The target, a GST N-terminal domain-containing protein from leotiomyceta: MAPSLKLYDAPAPNPYVVRLFILERGGLNLDVEQVDIMKLENRRLAYRTNVNPRGELPALRIDDKTVLTEITAICEYLDEIATGGKSLFGETAMERAETRMWLRRMDLEIAQPVIAWFRNDPATIDFYKGNRIPTPEARVVQKVMINKFLNLLDDELE

The starting design, a 64-residue minibinder: MPKNISKKQRKILRKLIKKLKKLLSDDDDDDWDFYIEILKVVTHLYLPFYRMFVDDDSKFFNKI

Structure prediction before any mutation:
Amino acid sequence: MAPSLKLYDAPAPNPYVVRLFILERGGLNLDVEQVDIMKLENRRLAYRTNVNPRGELPALRIDDKTVLTEITAICEYLDEIATGGKSLFGETAMERAETRMWLRRMDLEIAQPVIAWFRNDPATIDFYKGNRIPTPEARVVQKVMINKFLNLLDDELE
Amino acid sequence: MPKNISKKQRKILRKLIKKLKKLLSDDDDDDWDFYIEILKVVTHLYLPFYRMFVDDDSKFFNKI
């Protein structure tokens, strides 16, 4: 009997990607534990000490001592251990490299600028972040950069 | 662009890009619903790059 994996989950965008991946990939069996992000459970000392020091979701517990974070890493690990079905990262080295290349571009060119733009809004400054110094004046540039990448992506879809 | 992304998926991706550009241009409504909508669109832009199918269902935007 294989060790039981546990996904720390919540109704939020990043955990949602992992849930969809599990369903689409098939051949995976794991426990799911809900973390109450509305009550900020993920930011409490218990969660940070026991699961993820960064207080973030999702997280995948491999065993008593090991927790994996980052949705792309979690999904790739799950892809490799799943039984049967077809890989979602690719069947060849080149296909897997292409998947990783595009996911990294999406992370760097869309997700990070959108998150930074969100975090630089004066309305969000009071939300708990701890260590960040907001730069509201950067929001204009961030929107420009996001739009530039969206235009490039749109051109490639033609 | 990944070769596995079908013509149908490319159309859905273009709709998501258009939606995101529109949300960004509407810009000065900074409430949480606005940001949640943006995050939902960004999340779904990722799915074909995980080689997953993105559904062209308006419920898709309401499920997150």
């Amino acid at each position: 009997m294989a060790p039981s994996l546990k996904l720390y989950d919540a109704p939020a965008p990043n955990p949602y990607v992992v849930r969809l991946f599990i369903l689409e990939r098939g051949g995976l069996n794991l426990d799911v534990e809900q973390v109450d992000i509305m009550k900020l459970e993920n930011r409490r000392l218990a969660y940070r000490t026991n699961v993820n020091p960064r207080g973030e979701l999702p997280a995948l517990r491999i065993d008593d001592k090991t927790v994996l974070t980052e949705i792309t890493a979690i999904c790739e690990y799950l892809d490799e251990i799943a039984t049967g079905g077809k890989s979602l990262f690719g069947e060849t080295a080149m296909e897997r490299a292409e998947t990783r290349m595009w996911l990294r571009r999406m992370d760097l060119e869309i997700a990070q600028p959108v998150i930074a733009w969100f975090r630089n809004d004066p309305a969000t400054i009071d939300f708990y972040k701890g260590n960040r110094i907001p730069t509201p004046e950067a929001r204009v540039v961030q929107k420009v950069m996001i739009n530039k990448f969206l235009n490039l992506l749109d051109d490639e879809l033609e | 662009m990944p070769k596995n992304i079908s013509k149908k998926q490319r159309k859905i991706l273009r709709k998501l890009i258009k939606k995101l550009k529109k949300l960004l241009s509407d810009d000065d409504d900074d409430d949480w619903d606005f940001y949640i909508e943006i995050l939902k669109v960004v999340t779904h832009l990722y799915l074909p790059f995980y080689r997953m199918f993105v559904d062209d269902d308006s419920k898709f935007f309401n499920k997150i």

The site is mostly helical. The binder's first helix lies along target I146, L150 and L157, while its second runs from target W117 and F118 past P13 toward F21 and W102. All structures and outcomes here are computed predictions, untested by experiment.

Each round mutates the parent sequence, meaning the best design so far. Mutated residues belong to the binder, and the partners they touch belong to the target.

Is the interaction likely to be reinforced by M1->L + W32->T + L39->V + Y50->V? M1 touches W102, W32 meets F118, L39 meets P13, and Y50 nestles among V17, F21 and L103, hydrogen bonding to T72.

No, it is likely left as is, and the parent sequence stays. V50 keeps only F21 and T32 loses contact, while V39 adds A12 and Y16. Either the lost rings are dispensable or gains offset them.

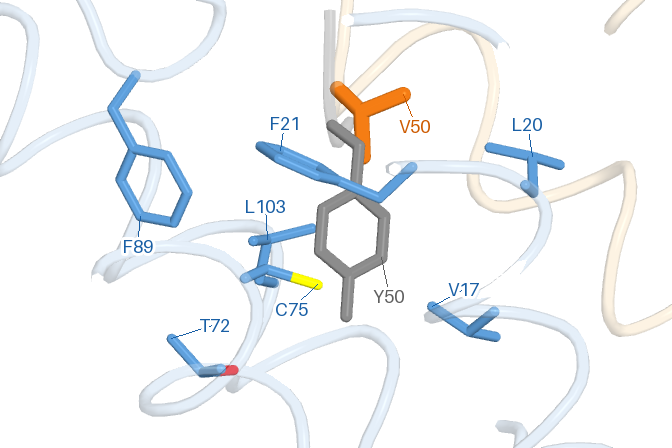
Y50->V near target V17, F21 and T72, with the old side chain gray, the new one orange and target residues blue. Dashes in these pictures mark polar contacts in a single prediction; the text follows the consensus of the predictions, so the two can differ.

Is L20->R + F34->L + F49->Y + Y50->F predicted to enhance affinity, reduce it or be neutral? Binder L20 rests on L150, F34 on W117, and F49 on W102, L103 and M106.

It sharply reduces predicted affinity. The new rings keep their neighbours, though F50 cannot hydrogen bond to T72. R20 and L34 disengage, so lost hydrophobic contact may be responsible.

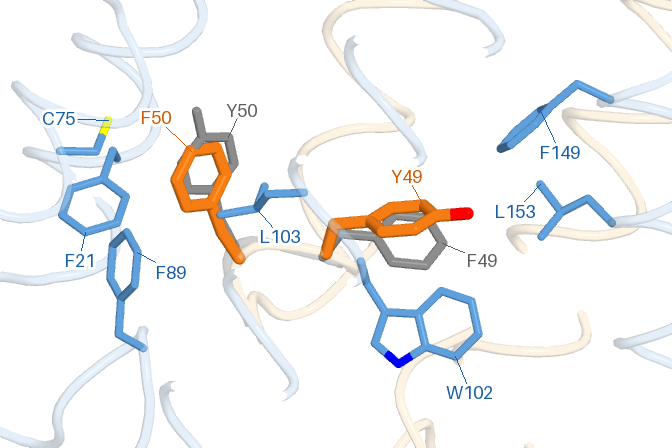
Y50->F + F49->Y beside target F21, W102 and L103.

Does K21->R + L24->V retain less predicted affinity than the parent sequence? In the first helix, K21 hydrogen bonds to N151, and L24 leans on W117 and I146.

Yes, it is predicted to retain less. R21 adds a salt bridge to D154, but the shorter V24 loses I146. The contacts do not settle which mutation is at fault.

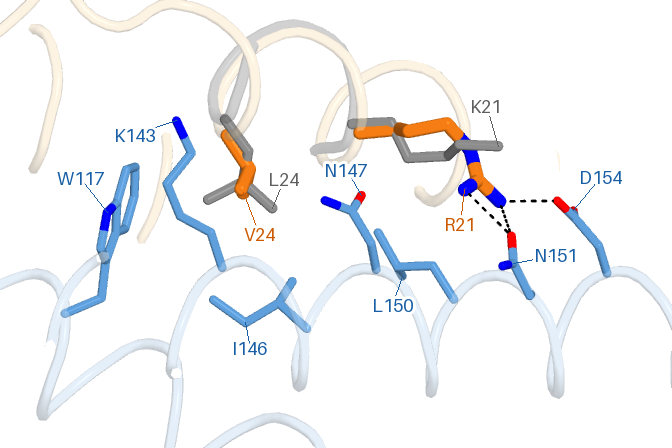
L24->V + K21->R near target W117, I146 and D154.

Does R10->M + F49->N undermine what the parent sequence does well? R10 touches L157, and F49, late in the second helix, covers the W102 patch.

Yes, it badly undermines predicted binding. M10 keeps L157, but the binder shifts and N49 merely grazes E24 and L88. A small polar amide is probably a poor substitute for a ring on that hydrophobic patch.

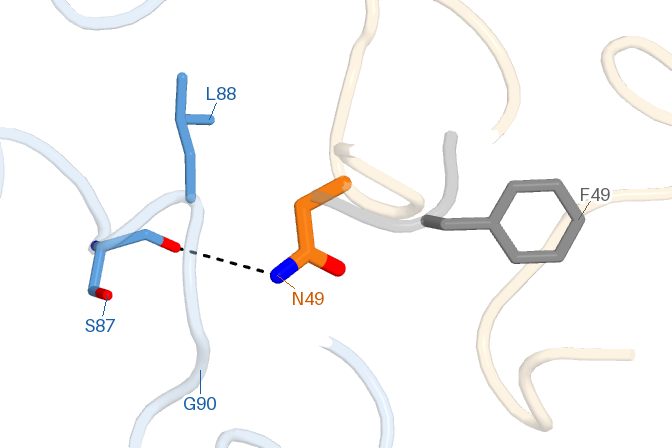
F49->N near target S87, L88 and G90, with the old binder laid onto the new pose.

Does K3->R + L13->F + L24->H + F49->Y match, exceed or fall short of the parent sequence's predicted binding? K3 brushes E98, L13 meets L157, L24 meets W117, and F49 meets W102.

It falls far short. The binder cannot be placed reliably, so there are no contacts to explain the loss.

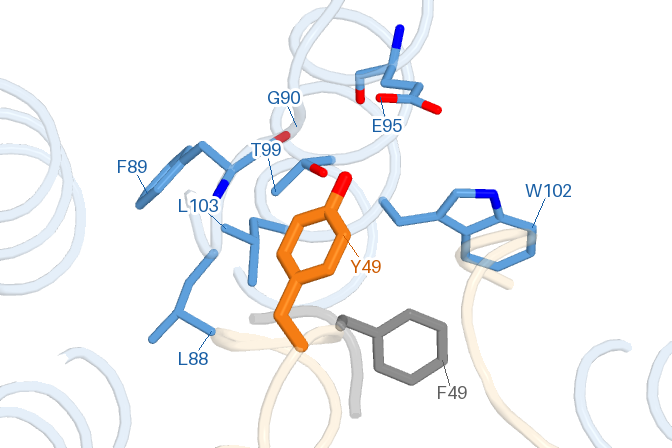
F49->Y near target F89, W102 and L103, with the variant laid onto the earlier pose.

Is L13->F + M52->K likely to reinforce the interaction? L13 touches L157, while loop residue M52 lies against target L20, F21 and E24.

No, it likely undermines it. F13 keeps L157, but K52 leaves methionine's partners for L88. A charged tip may suit that partly hydrophobic spot poorly, though the bulkier F13 could contribute.

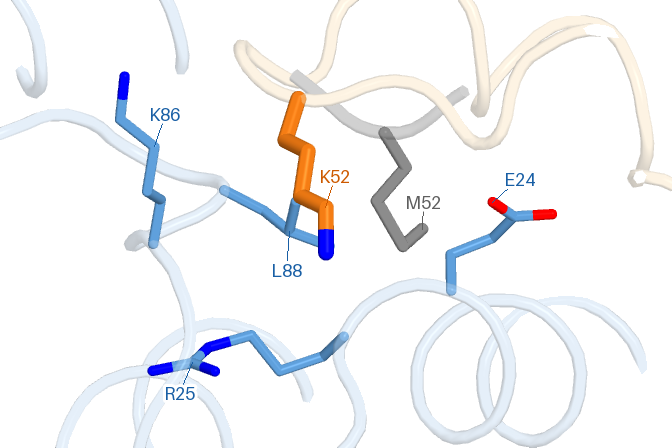
M52->K near target E24 and L88, with the old binder laid onto the new pose.

Should K21->T + Y46->L be classed as affinity-enhancing, affinity-reducing or affinity-neutral in prediction? K21 hydrogen bonds to N151, and Y46, in the second helix, to M106 and D107.

It is predicted to be neutral and is not kept. T21 only skims the target, and L46 touches just M106, suggesting that the old hydrogen bonds bring little net benefit.

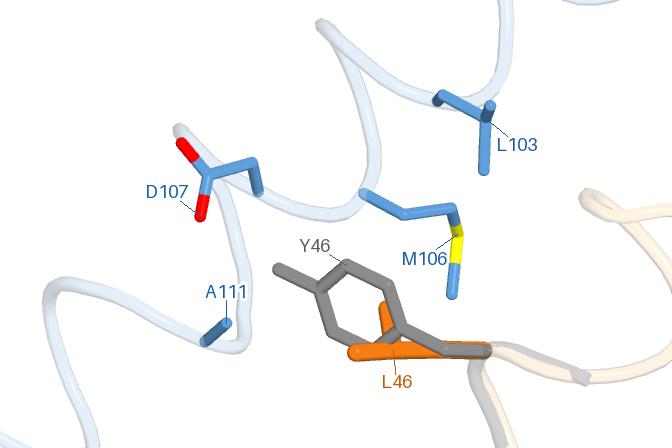
Y46->L beside target M106, D107 and A111.

Is L13->V + L20->V expected to retain less affinity? These first-helix leucines rest on L157 and L150, respectively.

Yes, less is expected. Both valines keep those partners, so the contacts offer little explanation. Valine's shorter reach and lower helix propensity may matter.

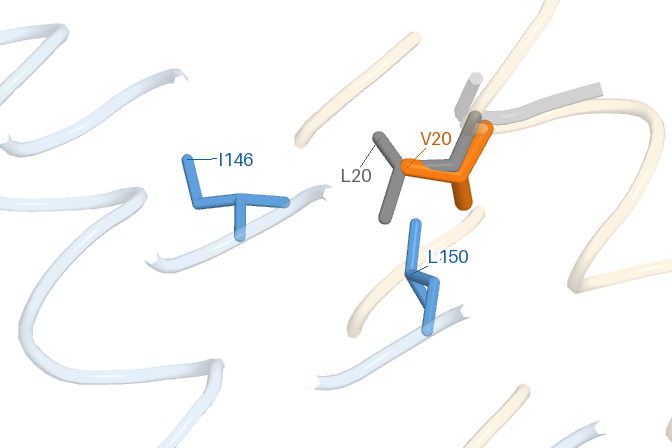
Binder L20->V beside target I146 and L150.

Does M1->F + Y35->E + T43->H + F49->Y undermine the parent sequence? M1 touches W102, E156 and L157, Y35 hydrogen bonds to D121 and R139, T43 meets P13, Y16 and V17, and F49 covers the W102 patch.

Yes, predicted binding weakens. E35 pairs with R139 but sits near the like-charged D121, and H43 bonds to N14. F1 keeps only W102, and Y49 loses L103. Repulsion and lost packing may outweigh the new bonds.

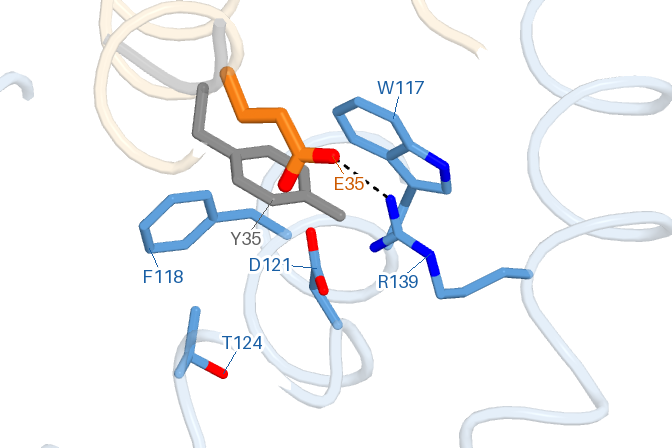
Y35->E among target W117, D121 and R139.

Does L24->V + Y35->F retain, exceed or fall short of the parent sequence's modelled binding? L24 touches W117 and I146, and Y35's ring lies on W117 and F118.

It retains it, and the parent sequence stands. F35 preserves the ring contacts without the hydrogen bonds, so the hydroxyl seems dispensable. V24 is tolerated here, casting some suspicion on its earlier companion, K21->R.

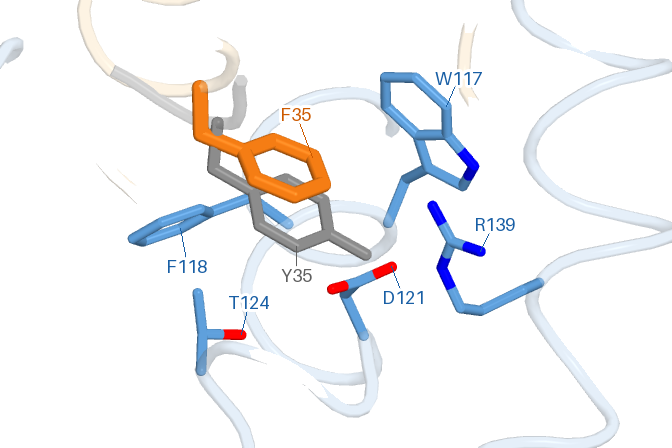
Y35->F beside target W117, F118 and R139.

Is the interaction likely to be reinforced by R10->Q + I38->S + L39->V + F53->V? R10 meets L157, I38 meets W117, L39 meets P13, and F53 brushes E24.

No, it is likely undermined. Q10 and V39 keep their partners and V53's backbone bonds to E24, but S38 hardly reaches W117. Losing hydrophobic cover there is a plausible cause.

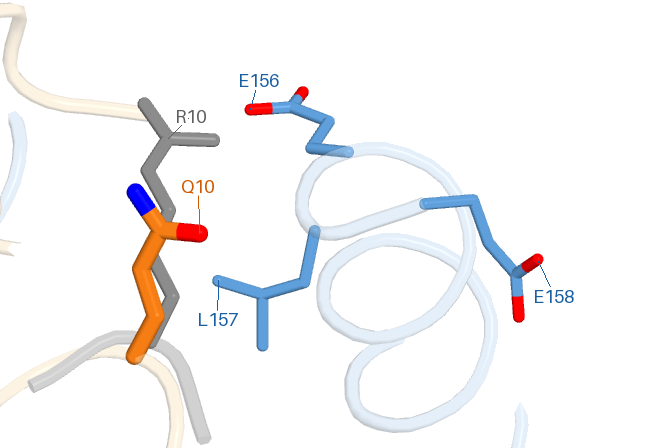
R10->Q near target E156, L157 and E158.

Is L24->V + Y50->P + R51->A + F53->L expected to raise, lower or preserve affinity? L24 touches W117, Y50 fills the F21 pocket, R51 lines the L88 loop, and F53 grazes E24.

It lowers predicted affinity. V24 still meets W117, but P50 and L53 make no lasting contact and A51 makes little. Since valine was tolerated at 50, proline may be distorting the helix end.

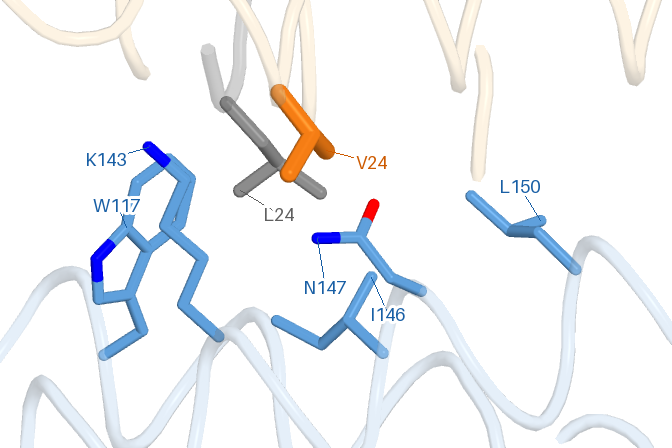
L24->V beside target W117, K143 and I146.

Does L24->I + Y35->A retain less computed affinity? Both original residues lean on W117, with Y35 also reaching F118, D121 and R139.

No, it retains about the same and is set aside. Both leave W117, although I24 holds I146 and A35 holds F118. A new salt bridge from binder D27 to R139 may compensate.

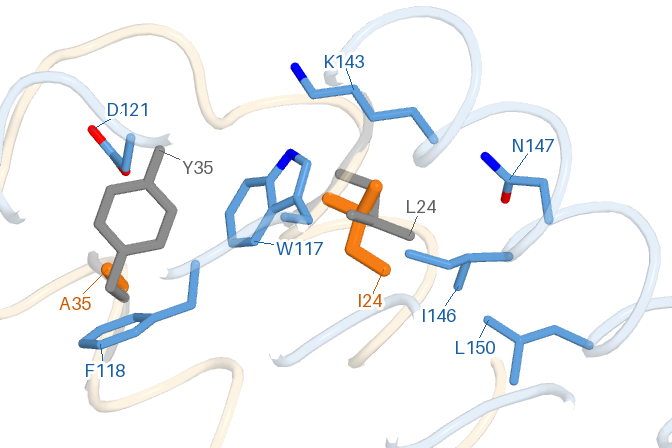
L24->I + Y35->A near target W117, F118 and I146.

Does M1->K + Y46->R undermine what the parent sequence does well? M1 lies on W102, E156 and L157, while Y46 touches A111 and hydrogen bonds to M106 and D107.

No, predicted binding improves, and this becomes the parent sequence. R46 forms a salt bridge with D107 and a hydrogen bond with N14, while K1 bonds to E158's backbone. Pairing a long, positive side chain with D107 plausibly helps, though neither mutation is tested alone.

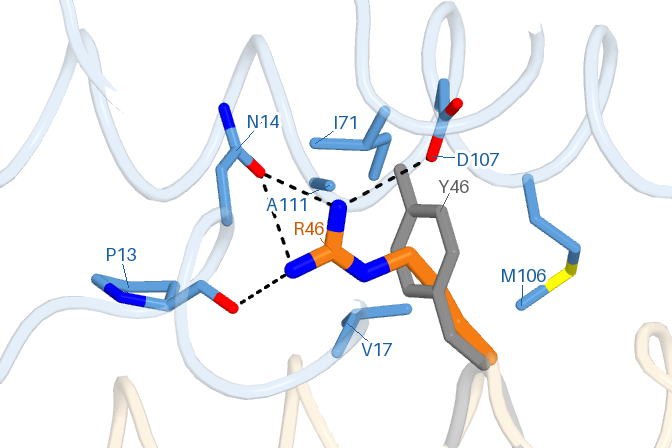
Y46->R among target N14, D107 and A111.

Does N4->H + D30->Q + L39->F + I64->Y match, exceed or fall short of the new parent sequence's predicted binding? N4 has no regular partner, D30 brushes A123, L39 touches P13 and F118, and terminal I64 meets target Y16 and L20.

It exceeds it, and all four mutations carry forward. F39 spans P13, V114, I115 and F118. Y64 covers P11, A12, P13 and Y16, its backbone bonding to R19. H4 reaches E95, and Q30 hydrogen bonds to R139. Larger rings probably fill the hydrophobic surface better, and removing a negative charge near D121 may help.

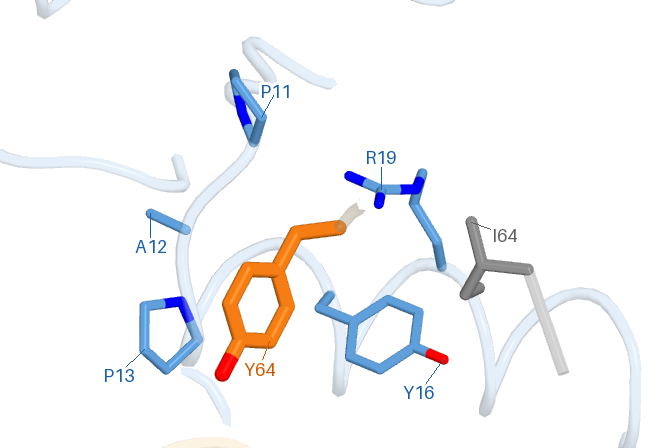
I64->Y near target P11, P13 and Y16, with the old binder laid onto the new pose.

Is R10->Y + Q30->R + F39->E + Y50->R likely to reinforce the interaction? R10 holds L157, Q30 bonds to R139, and F39 and Y50 occupy hydrophobic patches around V114 and F21.

No, it likely undermines it severely. Y10 keeps L157, and R30 pairs with D121 but approaches the positive R139. E39 retains only P13, and R50 leaves its pocket for E95. Both patches probably disfavor charge.

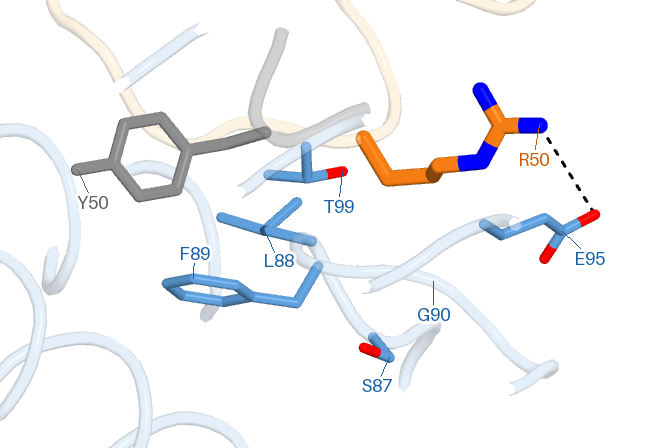
Y50->R near target F89 and E95, with the old binder laid onto the new pose.

Is I17->D + D27->Y + Y50->W + R51->Y predicted to be affinity-enhancing, affinity-reducing or affinity-neutral? I17 touches L150, L153 and D154, D27 pairs with K143, Y50 sits by F21, and R51 bonds to L88 and T99.

The prediction is affinity-reducing. W50 stays by F21 and Y51 bonds to E24, but D17 faces the like-charged D154 and Y27 gives up the salt bridge. Poorer charge matching may explain the decline.

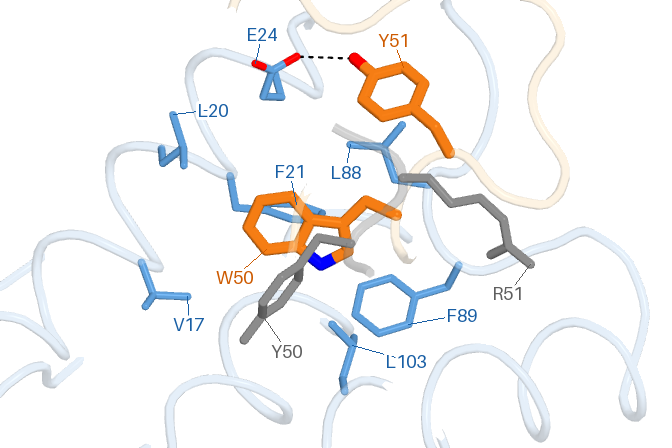
Y50->W + R51->Y near target F21, E24 and L88.

Does H4->F + L24->N + F39->P + L45->N retain less predicted affinity? H4 meets E95, L24 meets W117, F39 spans P13 and F118, and L45 skims M106 and L150.

Yes, far less. F4 finds E98 and W102 and N45 stays marginal, while N24 loses W117 and P39 keeps only P13. Lost hydrophobic packing and a proline inside the second helix are likely causes.

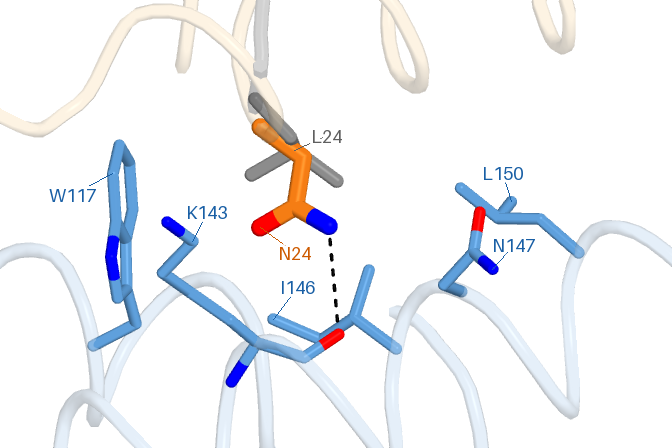
L24->N beside target W117, K143 and I146.

Does K21->Q + R51->A undermine the parent sequence? K21 hydrogen bonds to N151, and R51 to T99 and the L88 backbone.

No, predicted binding keeps pace, though the mutations are not adopted. Q21 bonds to N147 and N151, and A51 still touches L88. Neither positive charge appears essential.

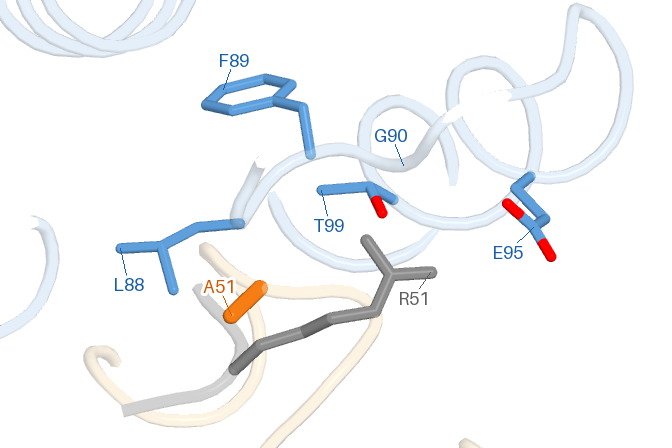
R51->A near target L88, F89 and T99.

The best design carries M1->K + N4->H + D30->Q + L39->F + Y46->R + I64->Y. Its interface is modelled with confidence, and it is predicted to bind far better than the start.

Its sequence: KPKHISKKQRKILRKLIKKLKKLLSDDDDQDWDFYIEIFKVVTHLRLPFYRMFVDDDSKFFNKY

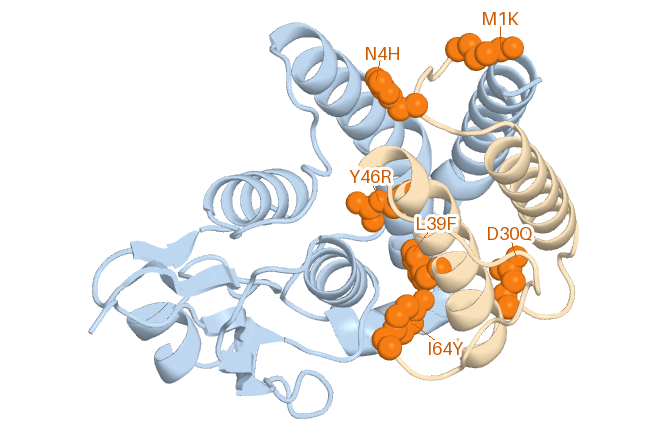
The final complex, with the target pale blue, the binder pale orange and side chains that differ from the start as orange spheres.

The predictions favor a broad hydrophobic interface with well-matched charges, although mutations made in groups leave individual roles inferred. On the binder's first helix, they favor aliphatic side chains at 13, 17, 20 and 24, along target L157, L150 and I146. On the second, they favor hydrophobic residues at 34 and 38 against W117, phenylalanine at 39 near V114 and at 49 near W102, and arginine at 46 facing D107. Methionine at 52 and tyrosine at 64 extend the packing.

Binder positions 35, 50 and 51 can accept smaller side chains in some combinations. The predictions disfavor charged or small polar residues on the hydrophobic patches, acids beside target D121 or D154, and proline in the second helix.